# Nanobody swaps against a CST complex subunit

The target is the Telomere capping, CST complex subunit-domain-containing protein from Hypocreales.

Target sequence: MSRGPPPSKLCFLSQVPAQKTGVKVRFLGCVTSYDTQTATVHLGHVYPRGTNVLVAVDLHLVLETMKPGMTDVGEWVNVVGYVEDGRVQALMIWSTGPLDVGEYERAVEEAMALG

Starting nanobody, numbered sequentially along the chain: DVQLVESGGGLVQAGGSLRLSCAASGFTFSNHAMYWGRQAPGKGREWVSGISRLGGYKAYASSVKGRFTISRDNAKNTLYLQMNNLKPEDTALYYCVKIEGYFSLLSEDGALIEYWGQGTQVTVSS

Predicted structure:
Amino acid sequence: MSRGPPPSKLCFLSQVPAQKTGVKVRFLGCVTSYDTQTATVHLGHVYPRGTNVLVAVDLHLVLETMKPGMTDVGEWVNVVGYVEDGRVQALMIWSTGPLDVGEYERAVEEAMALG
Amino acid sequence: DVQLVESGGGLVQAGGSLRLSCAASGFTFSNHAMYWGRQAPGKGREWVSGISRLGGYKAYASSVKGRFTISRDNAKNTLYLQMNNLKPEDTALYYCVKIEGYFSLLSEDGALIEYWGQGTQVTVSS
């Protein structure tokens, strides 16, 4: 398993700024703002408690595939993309559908403990 | 069937140039953003450059910015990577990747399913 694109690293949004440039990440975040001129969304997810991290996500490569409303403040979206200088170049973005954020947080913690 | 076939690799001296091509078939090429990746022994797999579906936006990894240019010709279903001022560190197998749209598939374990070519080897001698 050494050819082709690498698998994404599932992590909490709060961990994204610490990832090295070039790492492919997958995370969940809530839209806090959207700048239409730069096609950049800022996502947050307060977990663990006490974190206050926003991640800028460049949407240019996925704009034409997005559904209306995905950039509305308060929407929860999943992102897969590459880290570049603490920002994320999105390759895929999708809405969660019905979401229990607490169940998500527990599932990610369990996945990280196993690997 | 999605097929991506890379070409244009080869052996080149440091400071030289190469132009890679990726011929796409089996999907509507102009509906998809695309990117180039590369894999070198000991360095793992890196993202190199991406391009929006009409070519209006281009992104580059910091390691190649200013030296590499991504482009596409939607009439010919072909993605390109112009590589200038090549360095030995650029030695790698280069492959193109189809960026999935809204309906892209995840595997049952949640991993992103991606379509990519077999690659073309670029070797830069010092």

All structures and binding effects here come from computation rather than measurement.

## Design 1

What does Y57F do in the binder's CDR2?

Predicted affinity decreases sharply. Y57 hydrogen-bonds to target D58 and Q89 and rests against H60 and L61, whereas the variant has no reliable pose. Phenylalanine keeps the ring but lacks the hydroxyl, which suggests that those bonds help anchor the starting arrangement. The starting sequence remains the working design.

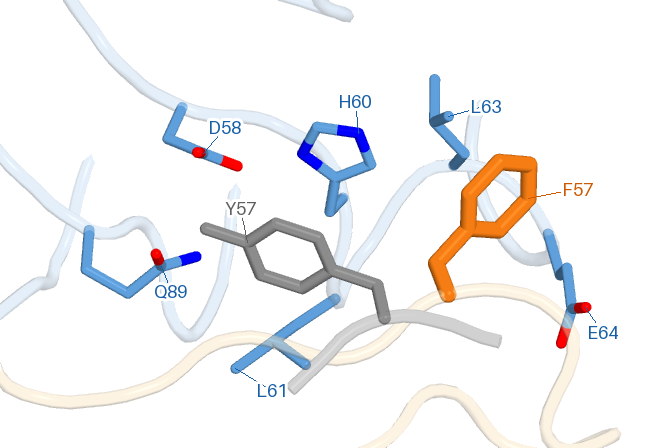
Y57F near target D58, H60, L61 and Q89, with the old side chain gray, the new one orange and target residues blue. Only one of the repeated predictions is pictured each time, with dashes for its possible hydrogen bonds; the text follows the consensus of the predictions, so the two can differ.

## Design 2

How does the binder respond to L54S in CDR2 with E108T in CDR3?

Predicted affinity increases greatly, and this becomes the working design. Neither old residue had a steady contact. Now S54 hydrogen-bonds to target E64 through both backbone and side chain, and T108 lies against target L10 and A111.

Binder S52 and R53 also gain hydrogen bonds to E64, while A33 and W116 lose their packing with target L61 and R3, respectively. Surrounding a carboxylate with donors plausibly helps, but neither swap is tested alone.

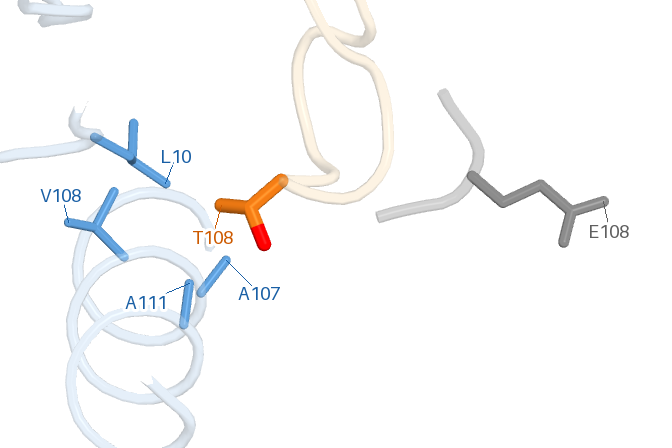
E108T near target L10 and A111, with the old binder laid onto the new pose.

## Design 3

What follows from R53S in CDR2 and V97P in CDR3?

The pair is inferior by the score. S53 still bonds to target E64 but lacks arginine's contact with T65, and P97 meets target P5 as valine did. Binder Y35, Y95 and Q118 lose hydrogen bonds to target Y82, G4 and R3, respectively. Proline may distort the nearby backbone, though either swap could be responsible.

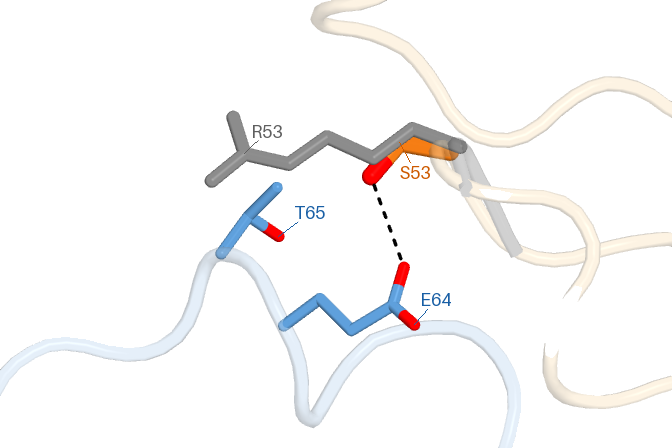
R53S beside target E64 and T65.

## Design 4

What happens when CDR3 takes T108F and E114W?

Predicted affinity decreases steeply, and no dependable pose emerges. In the working design, T108 touches target L10 and A111, while E114 sits against target P5 and forms a salt bridge with K24. Tryptophan cannot keep that charge pair, and either ring may crowd its site.

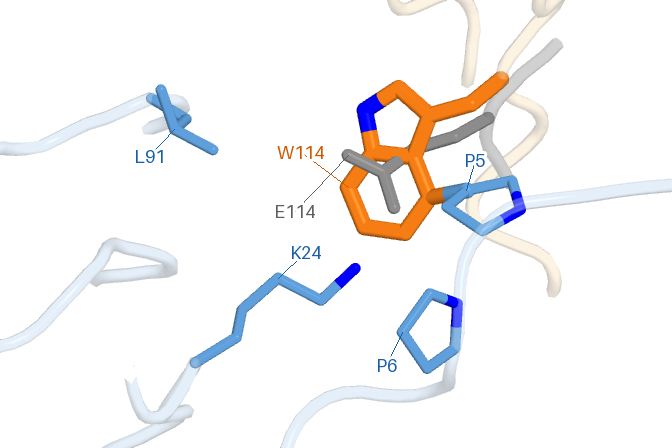
E114W near target P5, P6, K24 and L91.

## Design 5

How do G50L in CDR2 and T108E in CDR3 fare?

By the score they are far inferior, and the binder cannot be placed with confidence. G50 only grazes target L61, but there may be no room there for leucine. T108E restores the starting glutamate, possibly giving up threonine's contacts with target L10 and A111.

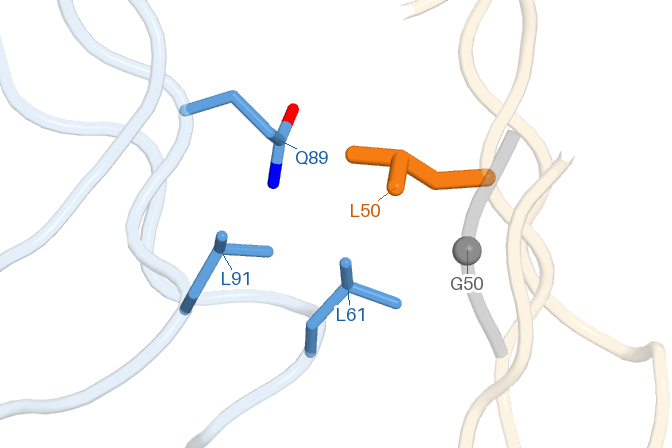
G50L near target L61, Q89 and L91.

## Design 6

What is the effect of Y35D in CDR1 with L105N in CDR3?

There is a large decrease in predicted affinity, and the pose is uncertain. Y35 hydrogen-bonds to target Y82 and packs against both Y82 and L91, whereas L105 has no steady partner. Putting a short, charged aspartate against that largely nonpolar patch seems the likelier cause.

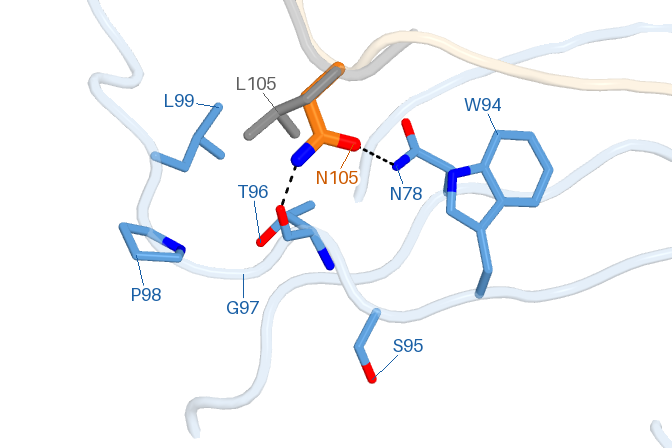
L105N near target N78 and W94 through L99.

## Design 7

What does S54Y alone do in CDR2?

It is far inferior by the score and yields no trustworthy pose. S54 holds target E64 through its backbone and hydroxyl. Tyrosine carries its hydroxyl much farther out, so this site probably favors a small donor, consistent with the starting leucine's lack of steady contact.

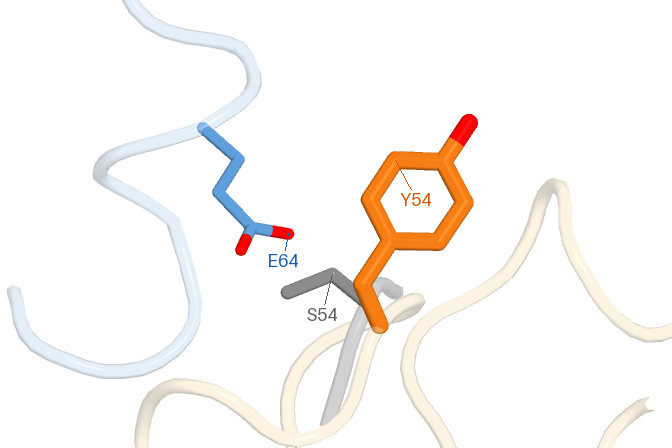
S54Y beside target E64.

## Design 8

Where do Y57V in CDR2 and S107Y in CDR3 lead?

Predicted affinity decreases greatly, with no settled pose. In the working design, Y57 now lies across target H60, L63 and E64, a span that valine probably cannot cover. S107 just brushes target R26, and a bulky ring there could also disturb the loop.

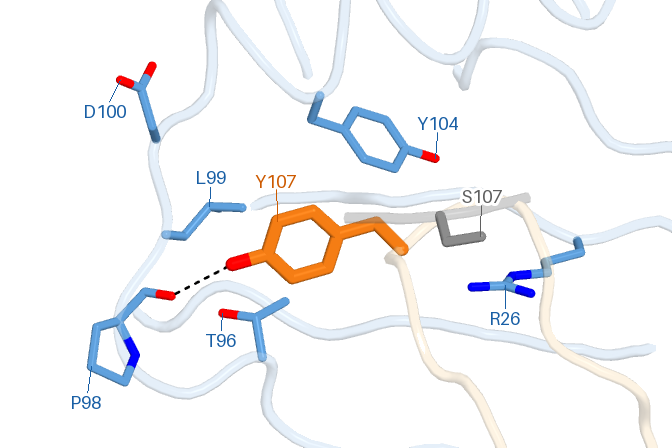
S107Y near target R26, T96, P98 and Y104.

## Design 9

What comes of A59W in CDR2 with E114V in CDR3?

The result is much inferior by the score, and its placement is unreliable. A59 fits against target L61, where tryptophan may be too large. Valine at 114 might still touch target P5 but cannot keep the salt bridge to K24. The two effects cannot be separated.

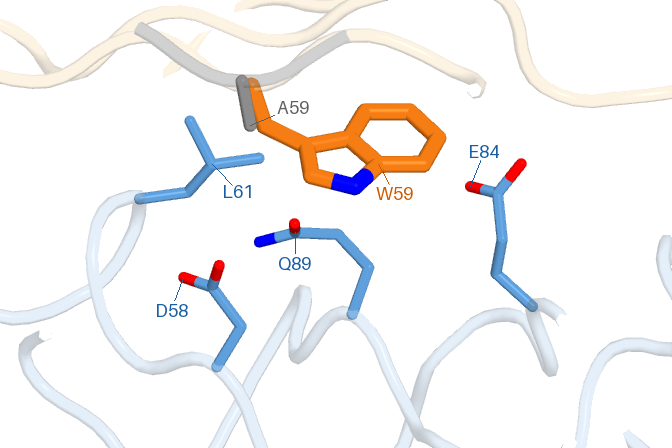
A59W near target D58, L61, E84 and Q89, with the variant laid onto the earlier design's pose.

## Design 10

How does CDR3 respond to S107G?

Predicted affinity increases, and G107 joins the working design. Serine's faint contact with target R26 gives way to faint contacts with W94, S95 and T96. These do not explain the gain, though glycine may let the loop bend more comfortably.

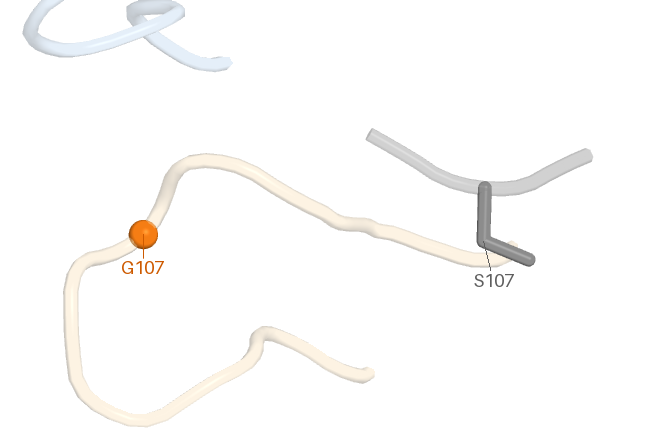
S107G, with the old binder laid onto the new pose and no target residue close enough to draw.

## Design 11

What do A33M in CDR1 and Y57S in CDR2 do together?

They are far inferior by the score. A33 scarcely reached target L61, while M33 packs against L61 and L91. However, S57 keeps only target H60, losing L63 and E64. The pose shifts, and binder Y95 and V97 lose their packing with the target's G4–P5 stretch. Either methionine's bulk or the missing ring could drive that shift.

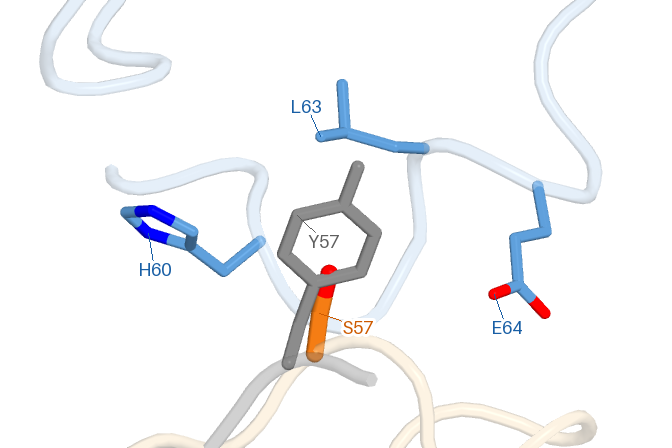
Y57S near target H60, L63 and E64.

## Design 12

What happens with R53P in CDR2 and G101Q in CDR3?

This pair is superior by the score, and both swaps enter the working design. P53 stays against target E64 but gives up arginine's hydrogen bonds to it and the contact with T65. Where G101 hardly met target M92, Q101 packs against it and hydrogen-bonds to the backbone of target L91. Binder S52 also gains packing with E64.

Proline may steady CDR2 while glutamine's amide satisfies a backbone polar group, but the credit cannot be divided.

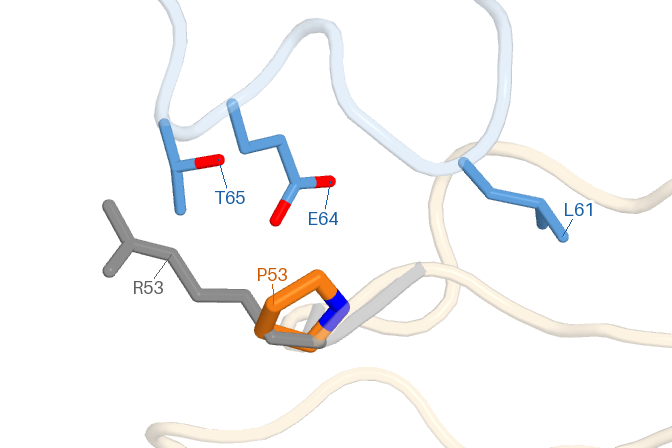
R53P near target L61, E64 and T65.

## Design 13

How does Y35I fare in CDR1?

Predicted affinity decreases sharply. I35 still touches target L91 but loses both the hydrogen bond and the packing with Y82. Binder W47 gains contacts with target E84, while binder Q39 lets go of target M1 and S2. Together with the design carrying Y35D, this suggests that the site needs tyrosine's reach, ring or hydroxyl, beyond simple hydrophobicity.

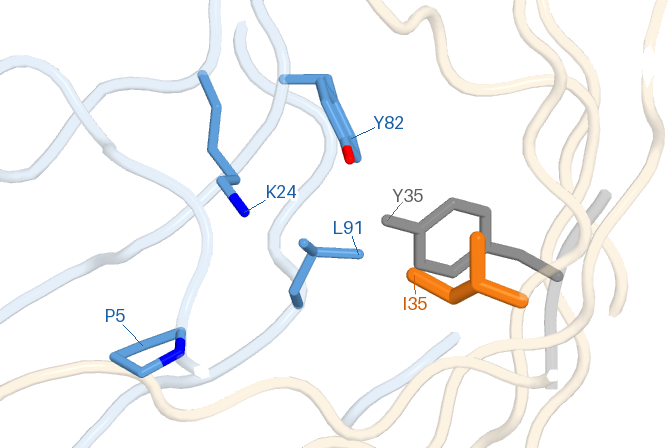
Y35I near target P5, K24, Y82 and L91.

## Design 14

What is the effect of S52W in CDR2?

By the score it is far inferior, with no convincing pose. S52 nestles against target E64 and hydrogen-bonds to it. Tryptophan removes the hydroxyl and probably cannot fit the same space.

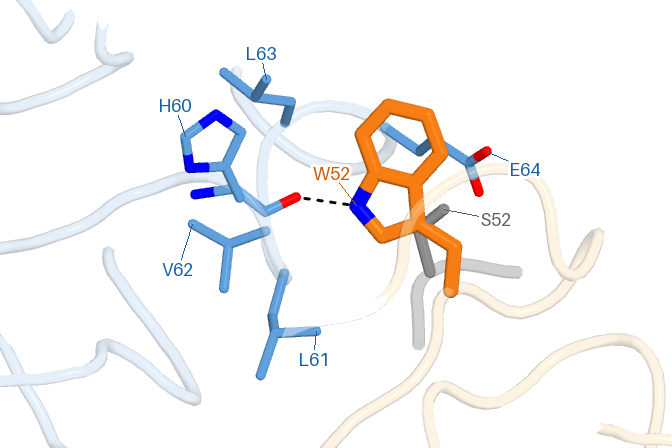
S52W beside target H60 through E64.

## Design 15

What follows from G107A in CDR3?

Predicted affinity is about unchanged, so the working design keeps G107. Glycine only skims target W94 and S95, while A107 makes a backbone hydrogen bond to W94. An added bond need not bring a net gain, and here reduced backbone freedom may offset it.

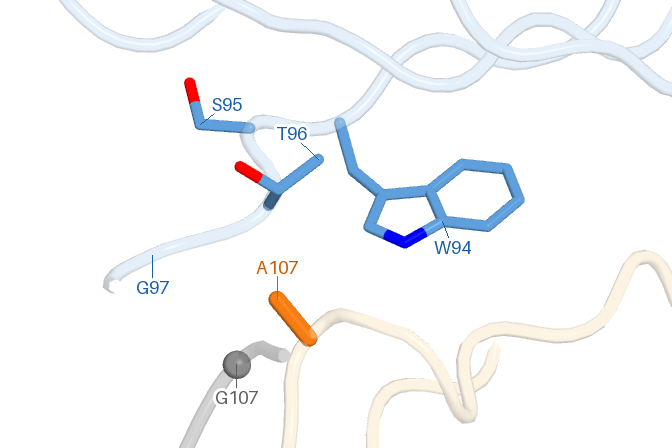
G107A near target W94 through G97.

## Design 16

What comes of G56N in CDR2 with T108D in CDR3?

The design is roughly level by the score, and neither swap is kept. Position 56 has only a glancing contact with target E64, before and after. T108 by now just brushes target W94, T96 and G97, and D108 similarly brushes W94 and T96. Both positions appear peripheral in this pose.

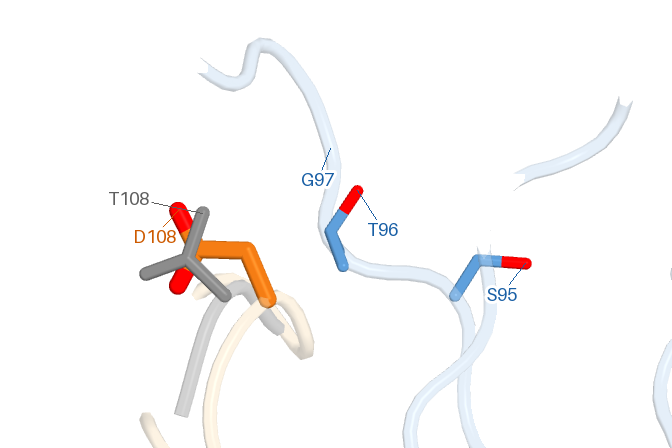
T108D near target S95, T96 and G97.

## Design 17

How do A111V and E114S fare in the binder's CDR3?

Predicted affinity decreases. V111 loses alanine's marginal contact with target M92. S114 hardly reaches target P5 and loses the salt bridge to K24, which pairs with binder E100 instead. Binder S52 and Y57 also lose packing with target E64, as does Q101 with M92. The substitute salt bridge apparently cannot make up for these losses, though neither swap is isolated.

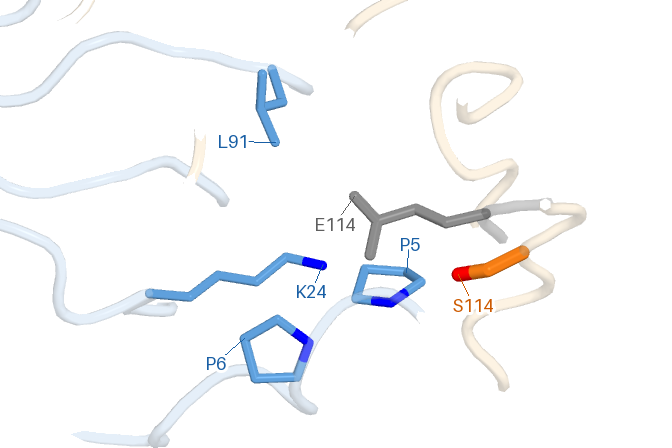
E114S near target P5, P6, K24 and L91.

## What this target wants from a binder

Design 12 is the overall best, carrying R53P, L54S, G101Q, S107G and E108T. Its predicted affinity is far above that of the start, and its interface is modelled with confidence.

Its sequence: DVQLVESGGGLVQAGGSLRLSCAASGFTFSNHAMYWGRQAPGKGREWVSGISPSGGYKAYASSVKGRFTISRDNAKNTLYLQMNNLKPEDTALYYCVKIEQYFSLLGTDGALIEYWGQGTQVTVSS

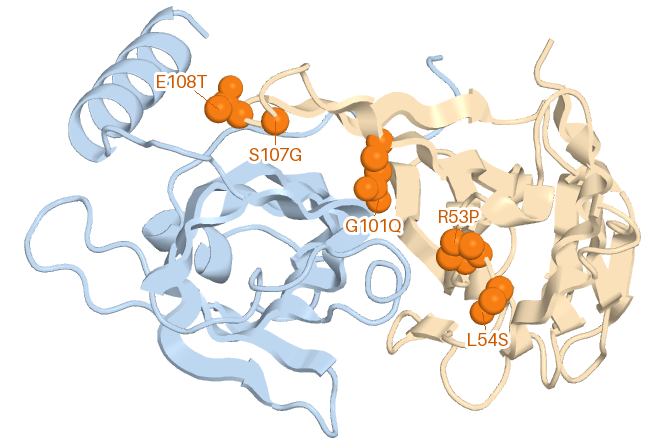
The whole final complex, with the target pale blue, the binder pale orange and side chains that differ from the start as orange spheres.

Around target E64, the predictions favor small hydrogen-bond donors at binder positions 52 and 54, and they accept proline between them. They favor tyrosine at binder 57, across target H60, L63 and E64, and at binder 35, against target Y82 and L91.

The target's nonpolar strand surface of V80, L91, M92 and W94 is covered by binder I99, F103 and L112, with Q101 adding packing and a bond to the backbone. Acidic binder residues D109 and E114 pair with target R26 and K24, respectively. Glycine or alanine suits binder 107.

The framework takes part too. Binder Q39, R45, Y95 and W116, with CDR3's V97, hold the target's N-terminal segment. Binder W47 meets target Y82 and Q89, and binder S62 bonds to target E84.

The predictions argue most directly against large aromatics at binder 52 or 54 and against replacing Y35 or Y57. They also disfavor losing E114, adding bulk at 50 or 59, and placing proline at 97, although that evidence comes only from paired swaps.